The starting design was a nanobody modelled against the TnpV protein of Enterococcus. All structures and binding effects described here were computed, and experiments would be needed to confirm them.

Target sequence: MNSQSIQLSNQKKYDQPLQDYGVIAKEYLKEKYLIQYTTLLTEGTLMEYLHELQTEAINQEMLLEEEMLQERSYPKTENPLVIEAHLKVIQSLAREQVITDLQIQIDNL

Starting nanobody: EVQLVESGGGLVQPGGSLRLSCAASGFTFSLYTMSWVRQAPGKGLEWVAVISPSGSSTDYVDSVKGRFTISRDNAKKSLYLQMNSLRAEDTAVYYCARLWLPSGSKRGLRILVRGQGTLVTVSS

Predicted complex (target, then binder):
Amino acid sequence: MNSQSIQLSNQKKYDQPLQDYGVIAKEYLKEKYLIQYTTLLTEGTLMEYLHELQTEAINQEMLLEEEMLQERSYPKTENPLVIEAHLKVIQSLAREQVITDLQIQIDNL
Amino acid sequence: EVQLVESGGGLVQPGGSLRLSCAASGFTFSLYTMSWVRQAPGKGLEWVAVISPSGSSTDYVDSVKGRFTISRDNAKKSLYLQMNSLRAEDTAVYYCARLWLPSGSKRGLRILVRGQGTLVTVSS
Repeated sequence: MNSQSIQLSNQKKYDQPLQDYGVIAKEYLKEKYLIQYTTLLTEGTLMEYLHELQTEAINQEMLLEEEMLQERSYPKTENPLVIEAHLKVIQSLAREQVITDLQIQIDNL
Repeated sequence: EVQLVESGGGLVQPGGSLRLSCAASGFTFSLYTMSWVRQAPGKGLEWVAVISPSGSSTDYVDSVKGRFTISRDNAKKSLYLQMNSLRAEDTAVYYCARLWLPSGSKRGLRILVRGQGTLVTVSS
């Protein structure tokens, strides 16, 4: 539901619950920048911001995984367990980078 | 819909000045890092200047430091680039861009949104 819901009008797009990266961004903003969190909430812009961060984070993860796959050659094996482990390492590295990226966006508010 | 519309380009002689403007709409402008990027004829995109959401922090590519000034007016949802002491190598299409700031990556321009561009030609 989530990716197709991103194409909805802006009014209804922000009614949807945050997922994964959006929740991470919300908790980081709230814990580290409580005054800014409260300001965005009272101005009515908090959910717009968090949903946009969530969408951008998902896109950045996909781009980063693609870049890492080009830089880190597939294992020279046909063993599916080794291939799966390689892909999971790339996914984990990309996720850690994107979480740091989210923090940088928020730090620069 | 997110839109960025650049204006203020034109023909100017070396040593001259221009001021570029970018009108933003469709998003909460004050929450995003903004940038000017440029593309010289036959070349790739080059990052020129960046400004933080509040406007408190800016940075520039070395070739324009001291000559160009990026600024923003969040109330007017506008981004600006003051270009002084223009040189022939500044000839390019200039784009207003909304950025993603990558961590740990010392390279790579992460443009989320850009406008159609405005042409700056520096020529005798």

Residues were numbered sequentially along each chain, without an antibody numbering scheme. The nanobody sat on a largely helical surface rich in acidic residues. In CDR1, Thr28 and Tyr32 hydrogen-bonded to target Glu48 and Glu52, respectively, while Leu31 lay against target Leu40, Tyr49 and Leu109. Pro53 of CDR2 met the target's C-terminal end. In CDR3, Trp100 spanned two helical stretches, with Leu101, Ser103 and Leu112 making contacts nearby, and Arg98 and Arg110 formed salt bridges to target Glu52 and Glu67, respectively.

## Positions 99, 100 and 101

Proline in place of Leu99, with phenylalanine in place of both Trp100 and Leu101, was predicted to be harmful. The complex could not be modelled reliably. Leu99 had only grazed the target, but Trp100 had donated a hydrogen bond to target Asp101, which phenylalanine cannot do. Proline may also have distorted the loop, and the effects could not be separated. The starting design remained the reference, the best design so far.

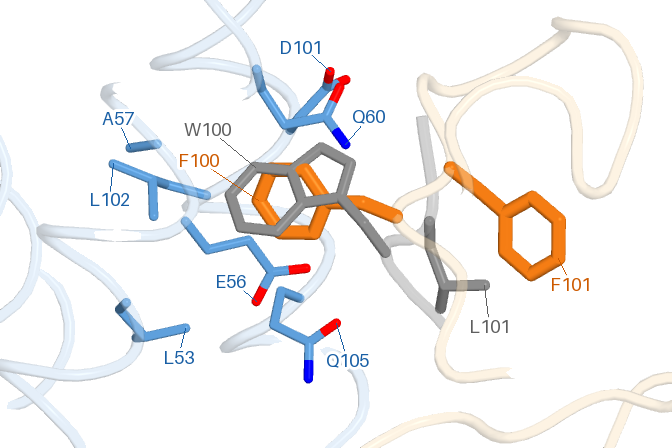
Phenylalanine in place of Trp100 and Leu101, with old side chains in gray, new ones in orange, and target residues including Glu56, Asp101 and Gln105 in blue. In every panel, a dashed line is a polar contact in that particular model; the description keeps to bonds found in a majority of the models.

## Position 103

Glycine in place of Ser103 was predicted to be harmless but brought no gain, and it was not kept. Serine's side-chain hydrogen bonds and its contact with target Thr100 disappeared, while the backbone bonds to target Gln97 and Asp101 survived. The main chain probably did most of the work here.

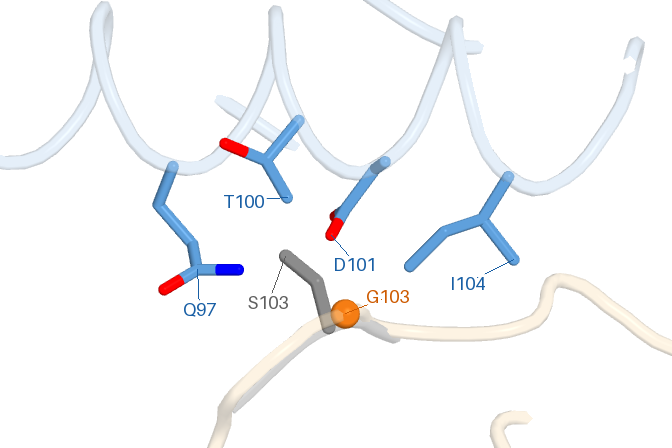
Glycine in place of Ser103, beside target Gln97, Thr100 and Asp101.

## Positions 32, 98 and 101

Lysine in place of both Tyr32 and Arg98, together with serine in place of Leu101, was predicted to be very helpful, and this design became the reference. Where tyrosine had offered a hydrogen bond, Lys32 formed salt bridges to target Glu52 and Glu56 and lay along target Tyr49. The salt bridge from position 98 moved from target Glu52 to Glu56, and the hydrogen bonds of Thr28 moved from target Glu48 to Glu52. Ser101 touched target Asp101 but gave up leucine's contacts. Better pairing of charges across the acidic patch was a plausible cause of the gain, although the changes were scored only as a group.

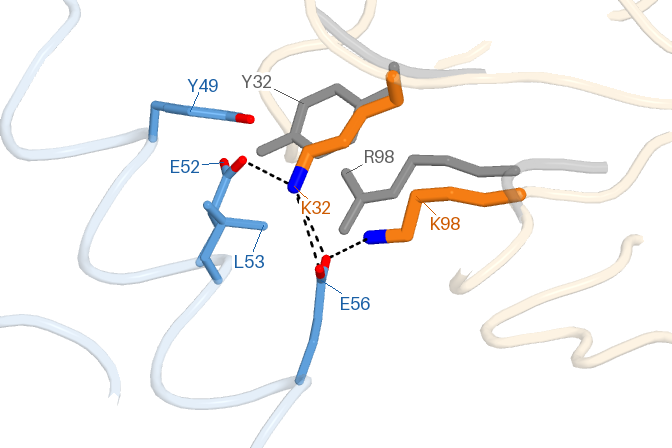
Lysine in place of Tyr32 and Arg98, near target Tyr49, Glu52 and Glu56.

## Position 102

With leucine in place of the nanobody's Pro102, the predicted effect was neutral, and the reference stood. Proline had rested against target Ile104, whereas leucine found no lasting partner, which suggested that this contact mattered little.

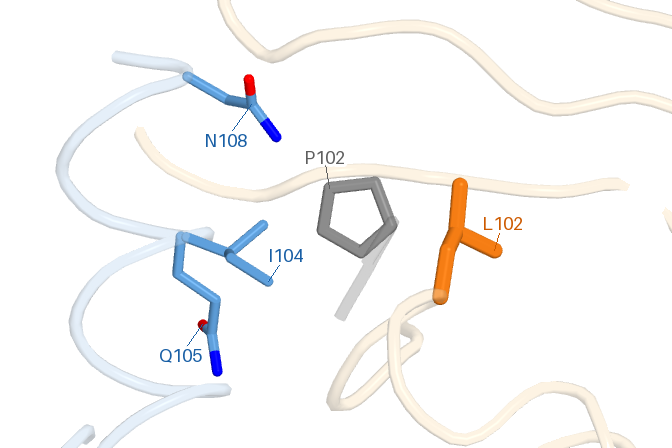
Leucine in place of Pro102, with target Ile104, Gln105 and Asn108.

## Position 100

Leucine in place of Trp100 was predicted to be severely harmful and was discarded. Tryptophan had touched target Glu56, Ala57 and Gln60 on one helical stretch and Asp101, Leu102 and Gln105 on the other. With leucine, no dependable binding pose emerged. The smaller side chain probably could not fill this space, and it lacked the ring NH that bonded to target Asp101.

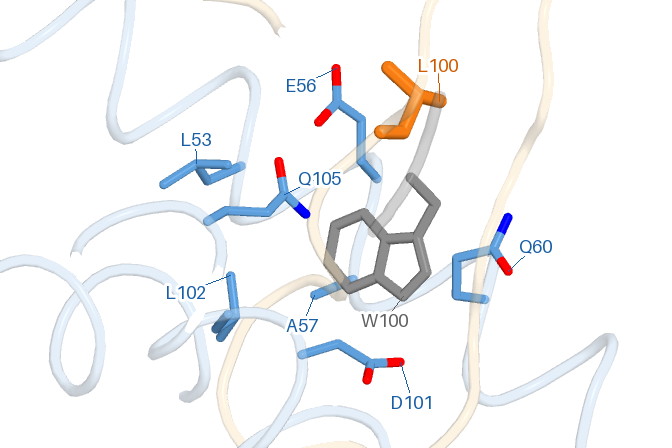
Leucine in place of Trp100, laid onto the reference pose among target Glu56, Gln60, Asp101 and Gln105.

## Positions 28, 32 and 112

A design with leucine in place of Thr28, glutamate in place of Lys32 and threonine in place of Leu112 was set aside, the combination being predicted to be harmful. Glu32 exchanged lysine's salt bridges for a negative charge close to target Glu52. Leu28 touched target Glu48 and Tyr49 without threonine's hydrogen bonds, and Thr112 kept contact with target Glu56 but not Gln60. Charge repulsion was a likely contributor, though the other losses may have added to it.

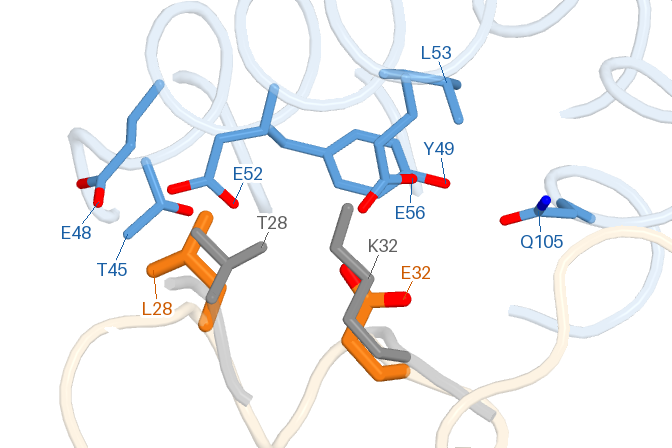
Leucine in place of Thr28 and glutamate in place of Lys32, near target Glu48, Tyr49, Glu52 and Glu56.

## Position 110

Asparagine in place of Arg110 was predicted to be very harmful, so arginine stayed. The reference had a salt bridge from this position to target Glu67, whereas the variant could not be placed with confidence. A short, neutral amide presumably offered neither the reach nor the charge to secure this edge of the interface.

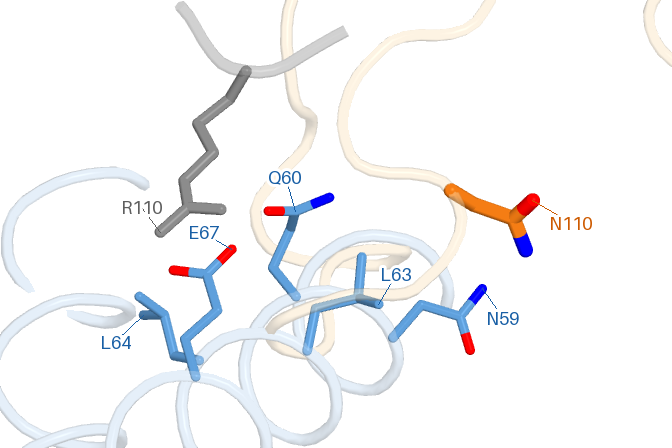
Asparagine in place of Arg110, overlaid on the reference pose near target Gln60, Leu63 and Glu67.

## Positions 100, 103 and 112

Together, phenylalanine in place of Trp100, glycine in place of Ser103 and alanine in place of Leu112 were predicted to be strongly harmful, and none was retained. No reliable complex was obtained. Ser103 made little contact in this reference, and glycine had been tolerated there earlier. Suspicion therefore fell on the loss of the indole ring and of the leucine that had covered target Glu56 and Gln60.

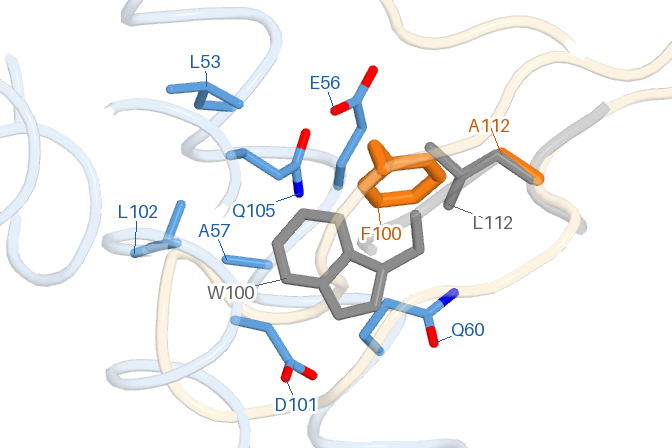
Phenylalanine in place of Trp100 and alanine in place of Leu112, laid onto the reference pose with target Glu56, Gln60 and Asp101.

## Positions 100, 101 and 110

Tyrosine in place of Trp100, lysine in place of Ser101 and methionine in place of Arg110 were jointly predicted to be very harmful, leaving the reference unchanged. The variant's position on the target was uncertain. Methionine could not reproduce the salt bridge to target Glu67, and tyrosine may have fitted tryptophan's site poorly, but the share of each change was unknown.

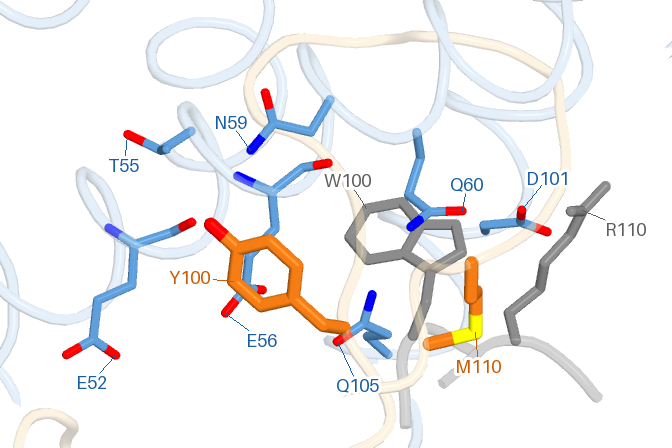
Tyrosine in place of Trp100 and methionine in place of Arg110, overlaid on the reference pose with target Glu56, Gln60, Asp101 and Gln105.

## Position 101

Leucine in place of Ser101, a return to the starting residue, was predicted to be helpful and was carried into the reference. Serine had touched only target Asp101. Leucine lay against target Ile104 and Asn108, and its backbone hydrogen-bonded to target Gln105. Nearby, Ser103 gained contacts with target Gln97 and Thr100, while Pro102 left target Ile104. The larger nonpolar side chain seemed to cover this helix better, implying that the earlier gain had come from one or both lysines despite the serine.

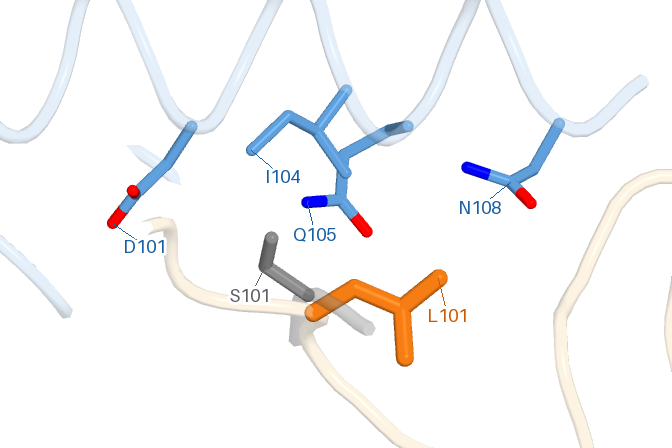
Leucine in place of Ser101, beside target Asp101, Ile104, Gln105 and Asn108.

## Position 112

Serine in place of Leu112 was predicted to be severely harmful and was not adopted. Leucine had leaned on target Glu56, and without it the model settled on no trustworthy pose. So modest a contact did not fully explain the effect. Leucine may also have sheltered the neighbouring salt bridges or supported the shape of CDR3.

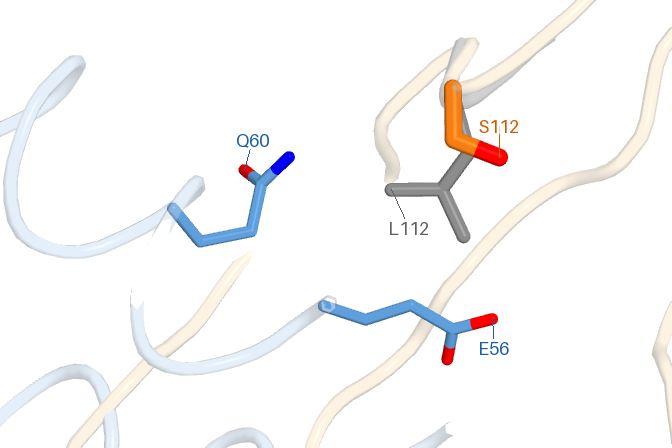
Serine in place of Leu112, laid onto the reference pose beside target Glu56 and Gln60.

## Position 102 revisited

Threonine in place of Pro102 was predicted to be helpful, giving a new reference. Proline had only brushed target Asp101, whereas threonine hydrogen-bonded to it. Arg110 also gained a hydrogen bond to target Gln60, although Ser103 lost its side-chain bond to target Asp101 and its contact with target Thr100. A hydroxyl able to pair with the carboxylate may explain why threonine helped where leucine, in an earlier background, had not.

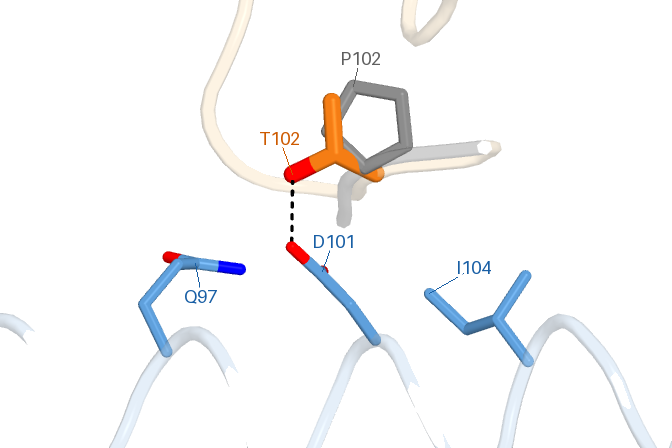
Threonine in place of Pro102, near target Gln97, Asp101 and Ile104.

## Another side chain at position 102

Serine in place of Thr102 was predicted to be harmless, with no advantage, so threonine was retained. Both residues hydrogen-bonded to target Asp101, supporting the inference that the hydroxyl mattered more than threonine's methyl group.

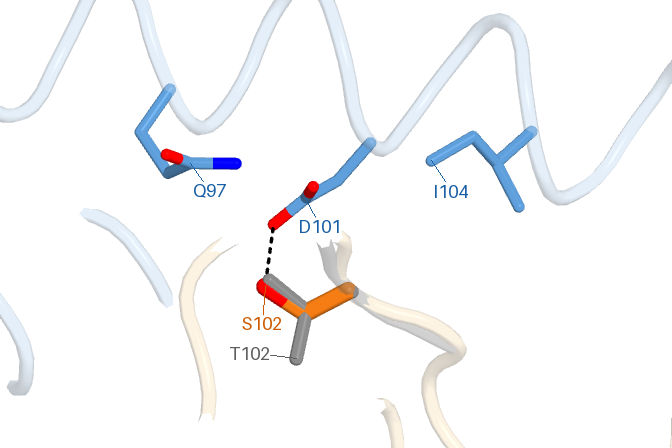
Serine in place of Thr102, near target Gln97, Asp101 and Ile104.

## Positions 28, 53 and 112

The combination of isoleucine in place of Thr28, serine in place of Pro53 and phenylalanine in place of Leu112 was predicted to be strongly harmful and was dropped. Ile28 preserved threonine's packing and backbone bond but lacked its side-chain bond to target Glu52. Ser53 scarcely reached target Asn108 and Leu109, where proline had rested, and Phe112 traded target Gln60 for Asn59. Leu31 also lost contact with target Leu40, and Lys32 no longer lay against target Tyr49 and Glu52. The interface appeared to loosen in several places, with no single change clearly responsible.

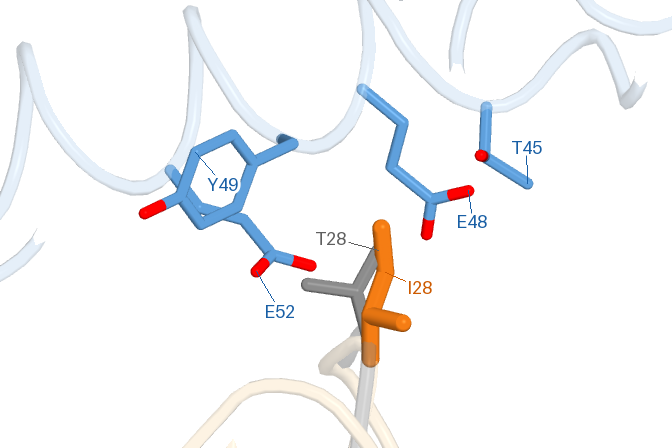
Isoleucine in place of Thr28, with target Thr45, Glu48, Tyr49 and Glu52.

## Position 103 revisited

Glycine in place of Ser103, now alongside Thr102, was again predicted to be harmless, and the reference kept its serine. The side-chain bond to target Gln97 was lost, but glycine's backbone bonded to both target Gln97 and Asp101. The nanobody's Lys106 also came against target Leu64 and Gln97, without a net benefit.

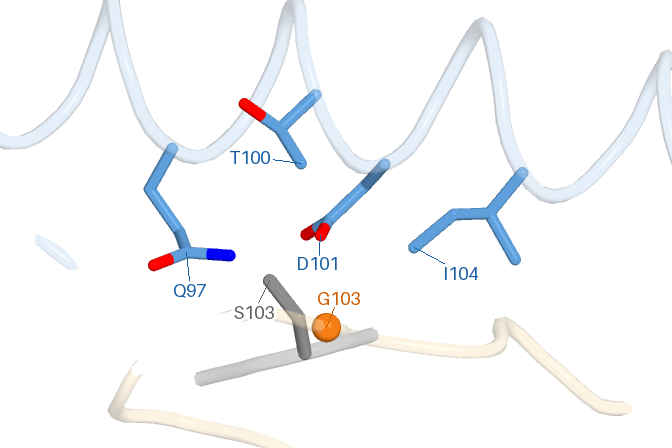
Glycine in place of Ser103, with target Gln97, Thr100, Asp101 and Ile104.

## Position 27

For tyrosine in place of Phe27 the prediction was neutral, and the change was not carried forward. Either ring only skimmed target Glu48 and Glu52, so the added hydroxyl apparently had little to engage. Thr28 lost its contact with target Tyr49 at no evident cost.

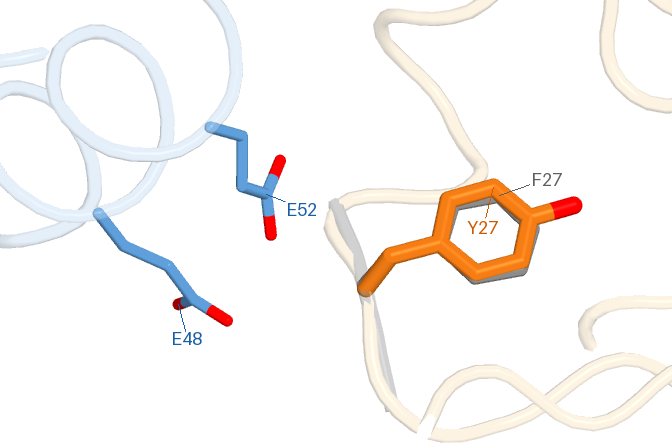
Tyrosine in place of Phe27, near target Glu48 and Glu52.

## The resulting design and the target's preferences

The best design overall was the reference established with threonine in place of Pro102, which also carried lysine in place of Tyr32 and Arg98. It was predicted to bind far better than the starting design, and its interface was modelled with confidence.

Final nanobody: EVQLVESGGGLVQPGGSLRLSCAASGFTFSLKTMSWVRQAPGKGLEWVAVISPSGSSTDYVDSVKGRFTISRDNAKKSLYLQMNSLRAEDTAVYYCAKLWLTSGSKRGLRILVRGQGTLVTVSS

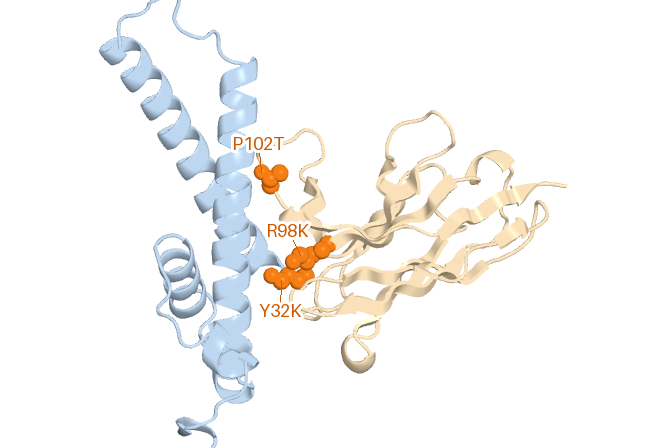
The whole final complex, with the target in pale blue, the nanobody in pale orange and the side chains that differ from the start as orange spheres.

The predictions favored a binder that met the target's acidic residues with positive charge: lysines at 32 and 98, assessed as a pair, facing target Glu52 and Glu56, and arginine at 110 reaching target Glu67. They also favored tryptophan at 100 to span the helices, leucines at 101 and 112 for nonpolar packing, and a small hydroxyl-bearing residue at 102 to bond with target Asp101. The nanobody's Thr28, Leu31 and Pro53 completed the interface, although their individual contributions were not isolated, while positions 27 and 103 tolerated the changes tried.

The predictions weighed most clearly against leucine at binder position 100, a short neutral residue at 110, and serine at 101 or 112. On the less direct evidence of combined changes, they also discouraged smaller aromatic rings at 100 and a negative charge at 32, next to the target's own glutamates.